# A minibinder against inosine-5'-monophosphate dehydrogenase

The target is inosine-5'-monophosphate dehydrogenase from Rhodobacterales, possibly a single domain of it: MPTSYQSPMRGDDKTPHTHSQDTRSIQRVEKSHIHTILDHKGHEVITTSPTTSVRDVVAILRDKRIGAIVVIDPEGELVGILSERDIVRALADRPDHTLPGQVQELMTTDVQTCSPDDSSESVLTRMTEGRFRHMPVIEGGQLVGLISIGDLIHQKLLELEHEALQLKQLIVG

The starting design is a minibinder of 66 residues: MRYYKFKSVEEMREMLEILERQARASGDEQAILIVEHMRRELERGKKLDFEDEGDAYLDYMRRRAQ

The predicted pose of the binder on its target:
């Protein structure tokens, strides 16, 4: 039994009522959106420049405990993303020339992005089909977050747990 | 798994069974696949960790397509 999730019961403002719209409003958490995840995880995005050394990026990834970094040019435009996997692959190919090189030499420039209004399900589908693990979040042309496949999996599990708890409370209570 | 405070593999297995039933009852195919994957990883003796689950999940999905 999970030990920490019991105290906030929220059944007391659920009203006995008509149910003409209720199924939509109670409707499942599978329609959560990217802004839901950002609200929980935070909106901070760690960025770097195209001319930053790969060595410096490795230190940032380690110190911030993140798997990818977004690349912003001097004009503030998103121009790439560089992941730990990209660096590892480059080290395997060019062991002596990778770390002194520049981010722009290794970064992915065809960056897939999403918006805060996208559903979590649609973004996970895109990551699965495209086999990528990170997606910058863009709103009104502005970088407002970065979502990982782990964030999406975690969100789905939270949704399932919440639904299971609601049914358990209904049956027991 | 940071989301769950489990004392044992058995508690993790029991929770995943509950989540699987909930995913199937809701008809959420994506959730079903995620939970099925996590149960299989647990049966193989792996520690469940969200940072590692992304890679394992993508690999699982590739194998299912074959």
């Amino acid at each position: 039994m999970p030990t920490s999730y019991q105290s906030p019961m929220r059944g007391d403002d659920k009203t006995p009522h008509t149910h003409s719209q209720d199924t939509r409003s109670i409707q499942r958490v599978e329609k959560s959106h990217i802004h839901t995840i950002l609200d929980h995880k935070g909106h901070e995005v760690i960025t770097t420049s195209p001319t930053t050394s790969v060595r410096d990026v490795v230190a940032i990834l380690r110190d911030k405990r993140i798997g990818a970094i977004v690349v912003i040019d001097p004009e503030g435009e998103l121009v790439g993303i560089l992941s730990e996997r990209d660096i590892v692959r480059a080290l395997a190919d060019r062991p002596d020339h990778t770390l002194p090189g520049q981010v722009q030499e290794l970064m992915t420039t065809d960056v897939q992005t999403c918006s805060p209004d996208d559903s979590s399900e649609s973004v996970l589908t895109r990551m699965t089909e495209g086999r990528f693990r990170h997606m910058p979040v863009i709103e009104g042309g502005q970088l407002v977050g970065l979502i990982s496949i782990g964030d999406l999996i975690h969100q789905k599990l939270l949704e399932l747990e919440h639904e299971a708890l609601q049914l358990k409370q209904l049956i027991v209570g | 798994m940071r989301y769950y405070k489990f004392k044992s593999v058995e508690e993790m297995r029991e929770m995943l069974e509950i989540l699987e039933r909930q995913a199937r009852a809701s008809g959420d195919e994506q959730a079903i696949l995620i939970v099925e994957h996590m149960r299989r990883e647990l049966e193989r003796g792996k520690k469940l960790d969200f940072e590692d689950e992304g890679d394992a999940y993508l690999d699982y999905m590739r194998r299912r397509a074959q």

The site centres on a target helix whose nonpolar Ile149, Ile153, Leu157 and Leu160 lie among His154, Lys156, Glu161 and Glu163. Beside it are a second target helix, bearing Glu121, Leu124, Thr125 and Thr128, and a loop bearing Arg131 and Arg133. All three binder helices meet this surface. Residues numbered above 66 always belong to the target, and lower numbers are the binder's unless stated otherwise.

All structures and binding changes here are computed predictions, not measurements. Each design is made from the best design so far and compared with it, and its replacements are carried forward only if it takes the lead.

## 1. Y3L + K5T + I18W

Binder Tyr3 rests against target His154 and Leu157, Lys5 has no lasting contact, and Ile18 in the first helix grazes Ala164. The design is predicted to bind more weakly than the start. It cannot be placed reliably on the target, so its contacts offer no explanation.

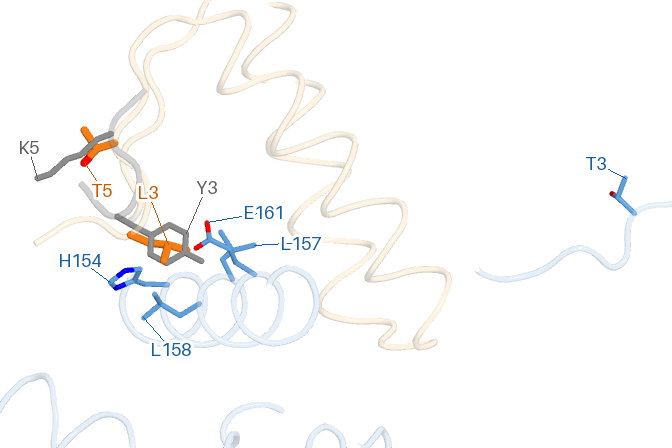
Y3L and K5T near target His154, Leu157 and Glu161, with old side chains in gray, new ones in orange and target residues in blue. Dashes in these pictures mark polar contacts in a single prediction; some don't hold up in repeat predictions, and the text doesn't count them.

## 2. M12Q + Q22E + M61L

In the binder's first helix, Met12 makes no steady contact, while Gln22 lies against target Leu160 and hydrogen-bonds to Glu163. Met61, in the third helix, touches Thr128. Together the replacements are predicted to boost binding greatly, and all three are carried forward.

Gln12 stays out of contact and Leu61 keeps Thr128. Glu22 retains its neighbours but trades the hydrogen bond for a like charge near Glu163, which by itself would seem unfavorable. The binder shifts, bringing Met1 onto target Leu157, Leu158 and Glu161 as Tyr3 leaves His154 and Tyr4 leaves Glu161. The gain may come from this new seating, though no single replacement can be credited.

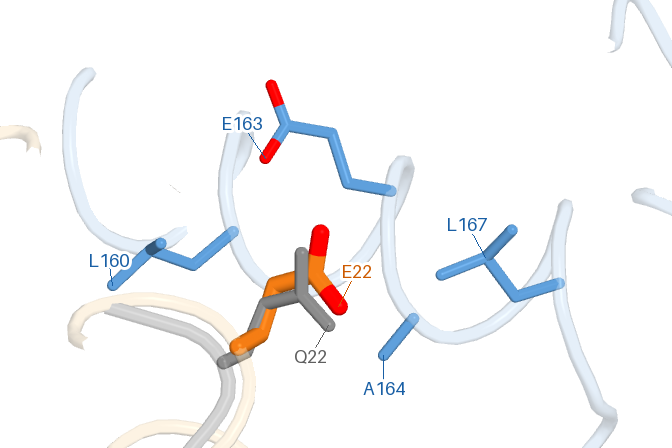
Q22E beside target Leu160, Glu163, Ala164 and Leu167.

## 3. L19F + E22H + R62S

Binder Leu19 touches target Leu160 and Glu161, Glu22 touches Leu160 and Glu163, and Arg62 sits near the similarly charged Arg131. Predicted binding is sharply reduced.

Locally the changes look helpful: Phe19 also reaches Leu157 and Ala164, His22 meets Glu163 without a negative charge, and Ser62 hydrogen-bonds to Arg131. But the binder moves, positions 22 and 23 lose Leu160, and Asp28 no longer lies against Lys156. The bulkier phenylalanine may lever the first helix out of place.

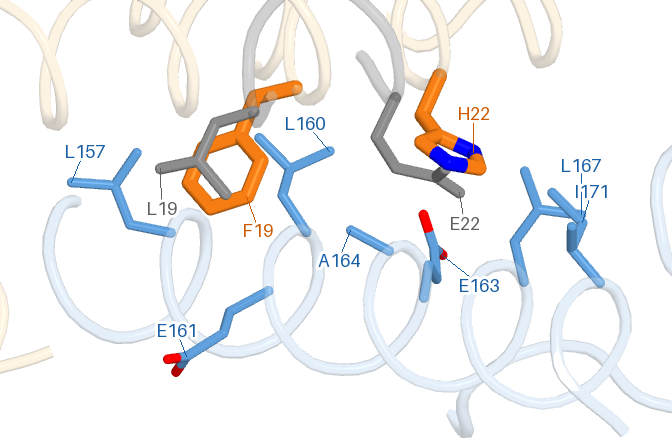
L19F and E22H along the target helix at Leu157, Leu160, Glu161, Glu163 and Ala164.

## 4. Q12M + R13L + E43D + E53F

Of these binder residues only Glu53, in the third helix, reaches the target, brushing Ile153. The set is predicted to diminish binding. Phe53 settles against Ile153 and its helix gains other contacts, but the binder shifts and Met1 loses His154, Leu157 and Leu158. The loss at the amino terminus may outweigh those gains.

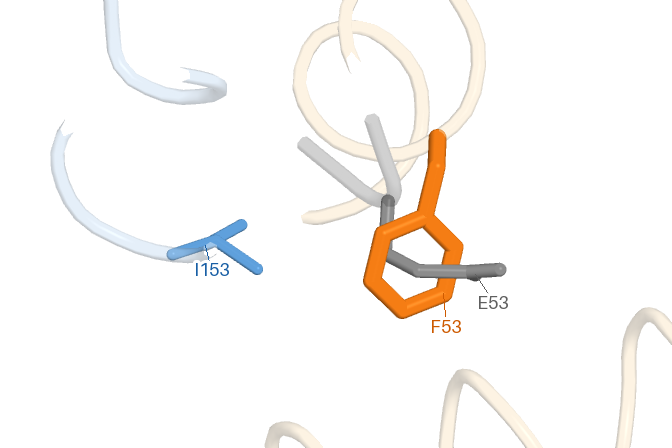
E53F next to target Ile153.

## 5. R24A + A25E + G54D

Binder Arg24 and Ala25 have no steady partners, while Gly54 in the third helix lightly touches target Ile149, Gly150 and Ile153. This design is predicted to bind far more weakly. Asp54 makes only the same faint contacts, and the shifted binder loses those of Met1 with His154, Leu157 and Glu161. A likely cause is the carboxylate, which adds bulk and charge at a close, nonpolar approach.

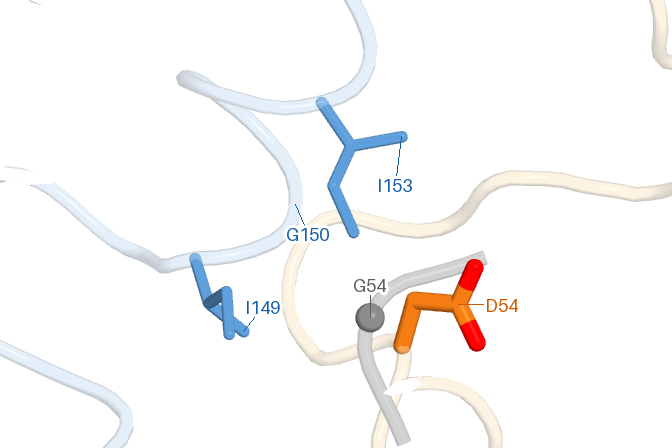
G54D facing target Ile149, Gly150 and Ile153.

## 6. A25L + Q30Y + M38V

In the binder's second helix, Gln30 touches target Leu124 and hydrogen-bonds to Thr125 and the backbone of Glu121, while Met38 leans on Leu157. Ala25 has no regular contact. Predicted binding falls steeply, and no dependable arrangement emerges. Tyrosine probably cannot reproduce the amide's hydrogen bonds, and valine may be too short to reach Leu157.

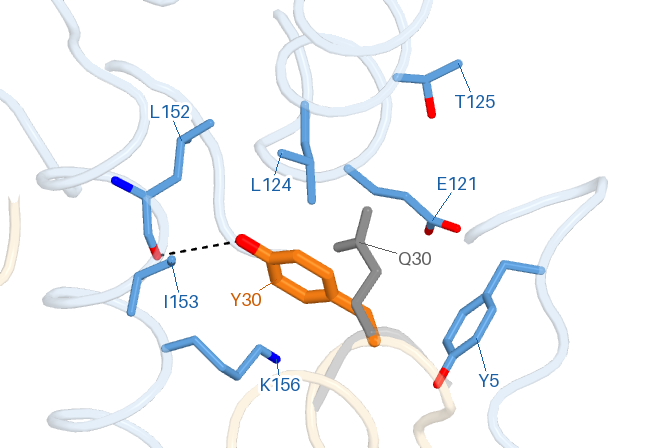
Q30Y among target Glu121, Leu124, Thr125 and Lys156.

## 7. M15L + E22Y + I34L + F50I

Binder Glu22 lies against target Leu160 and Glu163, and Ile34 against Ile153 and Lys156. Met15 skims Glu161, as Phe50 does His154 and Leu157. The replacements are predicted to diminish binding greatly, leaving the binder's position uncertain. The shape of Ile34 may matter as well as its hydrophobicity, but the large ring at position 22 could equally be responsible.

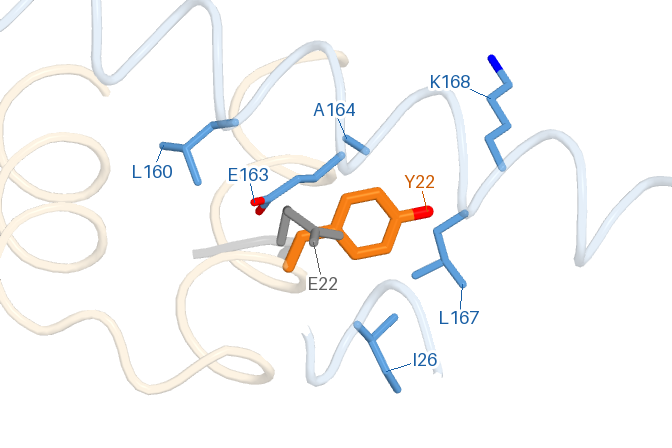
E22Y near target Leu160, Glu163, Ala164 and Leu167.

## 8. Y4W + R40E + E53L + A56S

Binder Tyr4, Arg40 and Ala56 have no persistent target contacts, and Glu53 only brushes Ile153. The design is predicted to bind more tightly and becomes the best so far, with all four replacements retained.

The new side chains add no contacts of their own. Instead the binder resettles: Phe50 meets target His154, Tyr57 meets Thr128, and Asp55 exchanges its salt bridge with Arg133 for a backbone hydrogen bond. The benefit seems indirect, and the contacts do not reveal which replacement provides it.

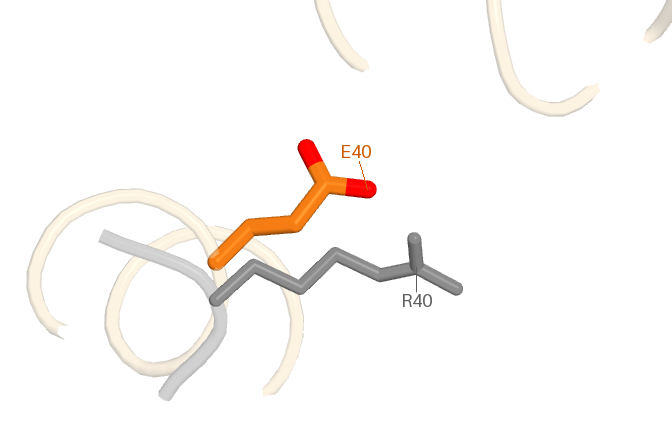
R40E on the binder, with no target residue near enough to be drawn.

## 9. D28N + L53V + L58E

Binder Asp28, in a loop, forms a salt bridge with target Lys156. Leu53 grazes Ile153, and Leu58 nestles among Thr128, Arg131, Arg133 and Ile149. Predicted binding is reduced.

Asn28 hydrogen-bonds to Glu121 instead, and Val53 sits against Ile153. Glu58 forms salt bridges with both arginines but gives up Thr128 and Ile149. Charged groups must shed water to pair, so the new bridges may not repay the lost nonpolar packing and the lost bridge to Lys156.

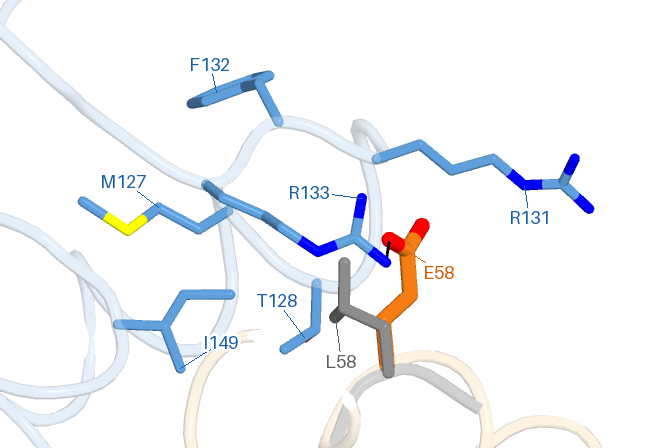
L58E among target Thr128, Arg131, Arg133 and Ile149.

## 10. Q12M + E22Q + E40R + L53F

In the best design so far, binder Glu22 forms a salt bridge with the target's Arg28 and touches Leu160, Glu163 and Ala164. Leu53 skims Ile153, while Gln12 and Glu40 lack steady partners. Weaker binding is predicted.

Gln22 regains its hydrogen bond to Glu163 but loses the bridge, which may be worth more. Phe53 presses on Ile153, and Met1 comes away from the target. Design 4, which also carries Met12 and Phe53, loses Met1 contacts too, so either residue may contribute.

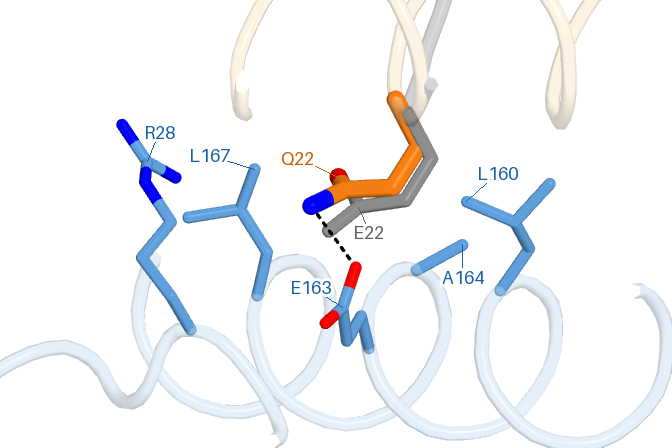
E22Q with target Arg28, Leu160, Glu163 and Ala164.

## 11. Q30R + E41M + G54N + L58V

Binder Gln30 hydrogen-bonds to target Glu121 and Thr125, and Glu41 has no stable contact. Gly54 lies close to Gly150 and its neighbours, and Leu58 spans Thr128, Ile149 and the arginine loop. The combination is predicted to diminish binding severely, and no trustworthy complex results. Plausibly, arginine disrupts the hydrogen bonds while asparagine crowds one spot and valine underfills another.

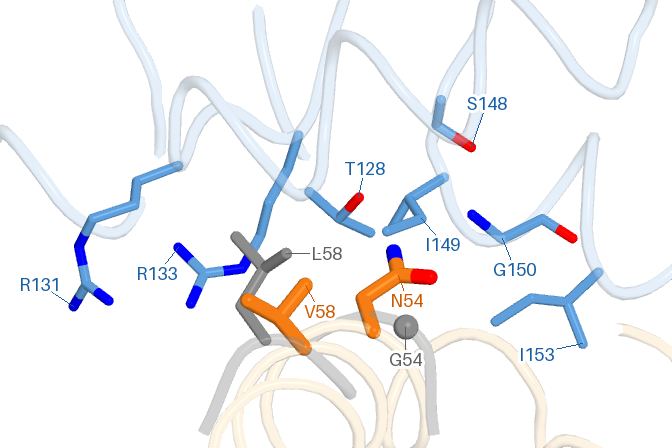
L58V and G54N opposite target Thr128, Arg131, Arg133, Ile149 and Gly150.

## 12. A31S + I34P + F50V + D55E

Binder Ala31 touches target Lys156 and Leu160, Ile34 touches Ile153, Lys156 and Leu157, and Phe50 covers His154 and Leu157. Asp55 makes its backbone hydrogen bond to Arg133. Much weaker binding is predicted, with no clear placement of the binder. Proline is the chief suspect, since it lacks the backbone hydrogen needed in mid-helix and could distort this whole contact face.

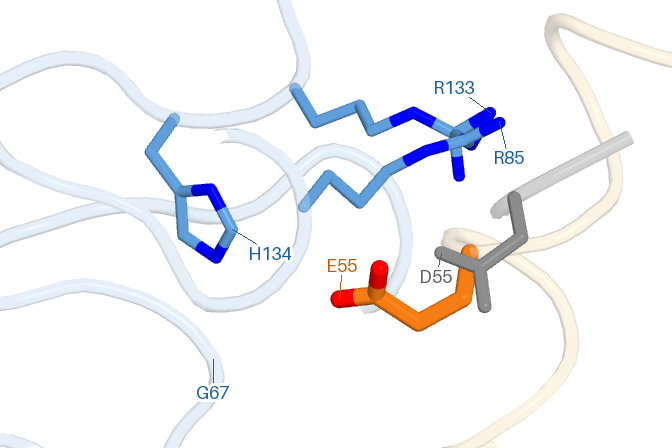
D55E near target Arg85, Arg133 and His134.

## 13. A23L + A31S + D55I + R62K

Binder Ala23 and Ala31 both meet target Leu160, with Ala31 also touching Lys156. Asp55 bonds to Arg133, and Arg62 is near Arg131. These replacements are predicted to diminish binding.

Ile55 preserves the backbone bond, and Lys62 just reaches Arg131. Leu23 and Ser31 keep Leu160, but in the shifted complex Ser31 loses Lys156, Glu22 loses Leu160 and Leu19 loses Glu161. Although other binder residues pick up Glu161, enlarging the alanines may spoil a close fit.

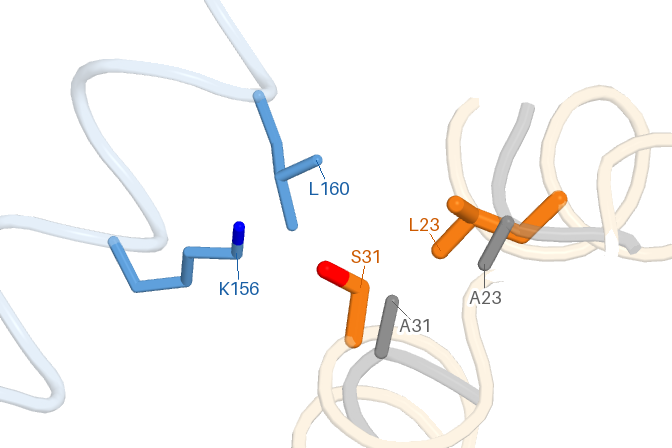
A31S and A23L by target Lys156 and Leu160, with the old binder superimposed on the new pose.

## 14. I34R + V35L + Y57K + L58K

Binder Ile34 sits against target Ile153, Lys156 and Leu157, and Val35 grazes Leu157 and Leu160. Tyr57 covers Thr128 and Ile153, next to Leu58 at the arginine loop. Predicted binding is greatly reduced, and the geometry is unresolved. The new positive charges probably both remove hydrophobic packing and repel target Lys156, Arg131 and Arg133.

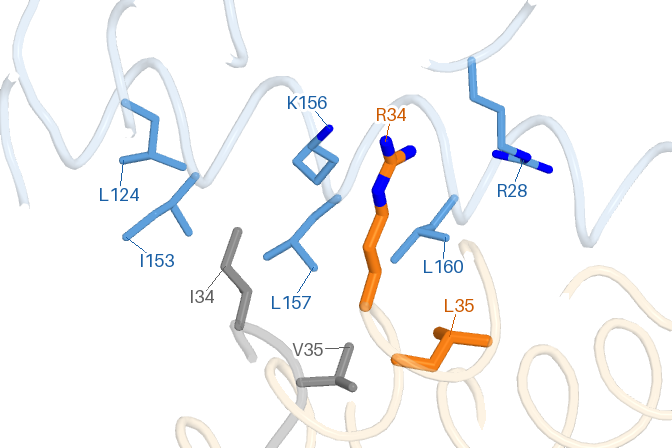
I34R and V35L near target Ile153, Lys156, Leu157 and Leu160, with the variant superimposed on the earlier pose.

## 15. E22N + A31E + I34Y + L58F

Binder Glu22 pairs with target Arg28, Ala31 and Ile34 lie along the target helix around Lys156, and Leu58 contacts Thr128, Ile149 and the arginine loop. The design is predicted to bind much more weakly. Its contacts cannot be assigned with confidence, but larger side chains at three packed positions probably hold the surfaces apart, and asparagine cannot form the salt bridge.

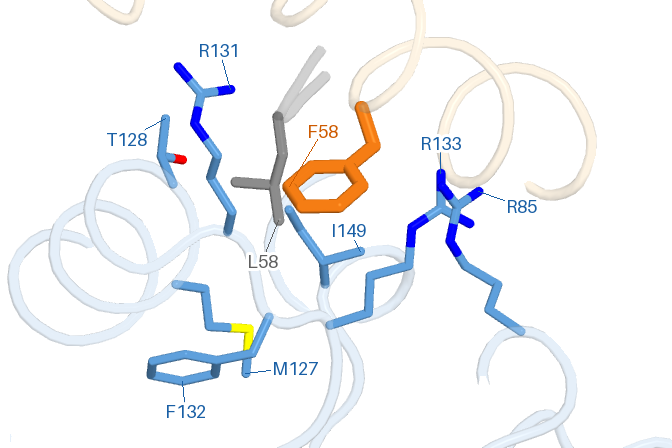
L58F among target Thr128, Arg131, Phe132, Arg133 and Ile149.

## 16. D28G + Q30N + I34Q + R62Y

Binder Asp28 pairs with target Lys156, Gln30 bonds to Glu121 and Thr125, Ile34 meets Ile153, Lys156 and Leu157, and Arg62 neighbours Arg131. A large loss of binding is predicted, without a reliable docking position. Glycine removes the charge, asparagine shortens the amide's reach and glutamine makes a hydrophobic position polar, any of which could contribute.

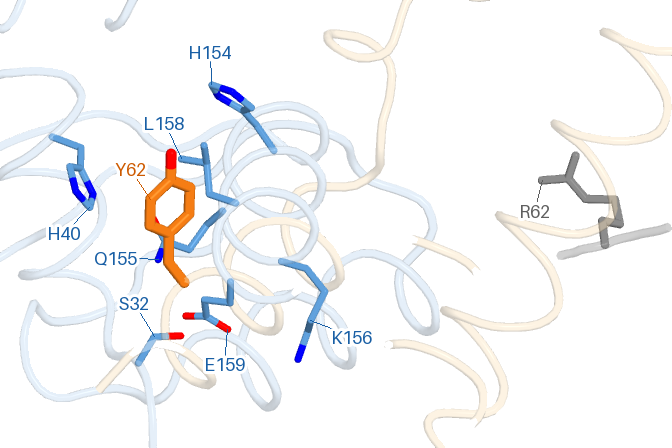
R62Y with target His154, Gln155, Leu158 and Glu159, the variant being superimposed on the earlier pose.

## 17. M1P + M15A + G54N + L58V

Binder Met1 lies across target Leu157, Leu158 and Glu161, and Met15 brushes Glu161. Gly54 skims the surface around Gly150, while Leu58 touches Thr128, Arg131, Arg133 and Ile149. Predicted binding drops markedly.

The binder shifts, Pro1 only grazes His154, and Ala15 has no steady contact. Asn54 presses on Gly150, Val58 keeps only Arg133, and Tyr57 loses Thr128. The likely cost is reduced packing at both the amino terminus and the third helix.

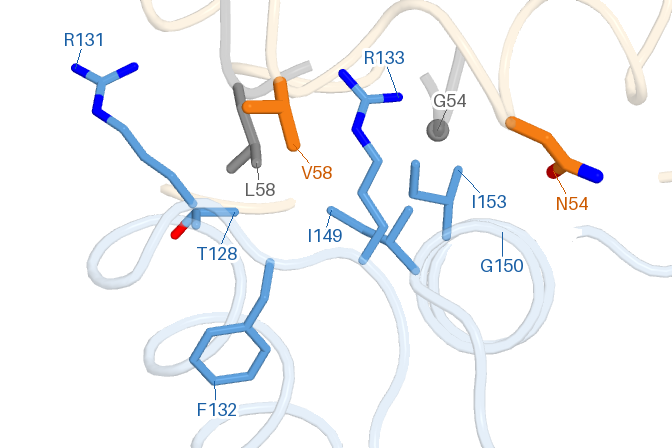
L58V and G54N beside target Thr128, Arg133, Ile149, Gly150 and Ile153.

## The resulting design

Design 8 is the best overall and is predicted to bind far more tightly than the start. It carries Y4W + M12Q + Q22E + R40E + E53L + A56S + M61L.

Its sequence is: MRYWKFKSVEEQREMLEILEREARASGDEQAILIVEHMREELERGKKLDFEDLGDSYLDYLRRRAQ

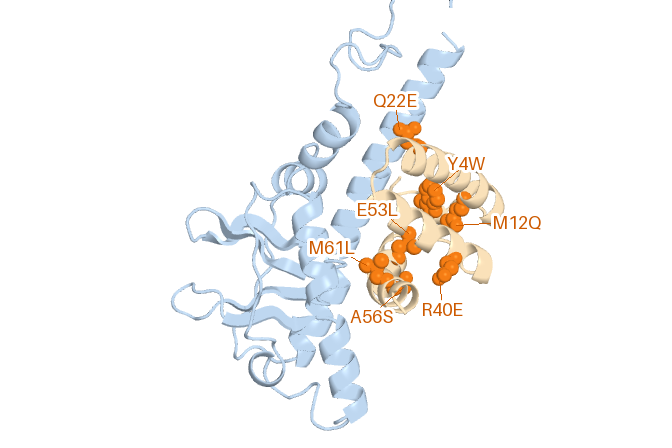
The whole final complex, with the target in pale blue, the binder in pale orange and side chains that differ from the start as orange spheres.

## What this target wants from a binder

Because every design changes several residues, the preferences of single positions are inferences. The predictions favor a closely fitted nonpolar face against target Ile153, Leu157 and Leu160. The binder supplies it through hydrophobic Leu19, Ile34, Met38 and Phe50, with small alanines at 23 and 31 and Met1 extending the cover to Leu158. In the third helix, they favor glycine at 54, leucine at 58 between target Ile149 and the arginine loop, and Tyr57 and Leu61 against Thr128.

Around this core, the favored polar groups are an acid at binder position 28 for target Lys156, an acid at 22 within reach of target Arg28, and glutamine at 30 for Thr125 and the backbone of Glu121.

The predictions disfavor designs that put charge at binder positions 34 or 58, proline in the second helix, or extra bulk at 23, 31 or 54. An added aromatic contact or salt bridge is no assurance of better predicted binding when existing packing is lost, whereas like charges near target Glu163 and Arg131 appear tolerable so long as the whole face stays seated.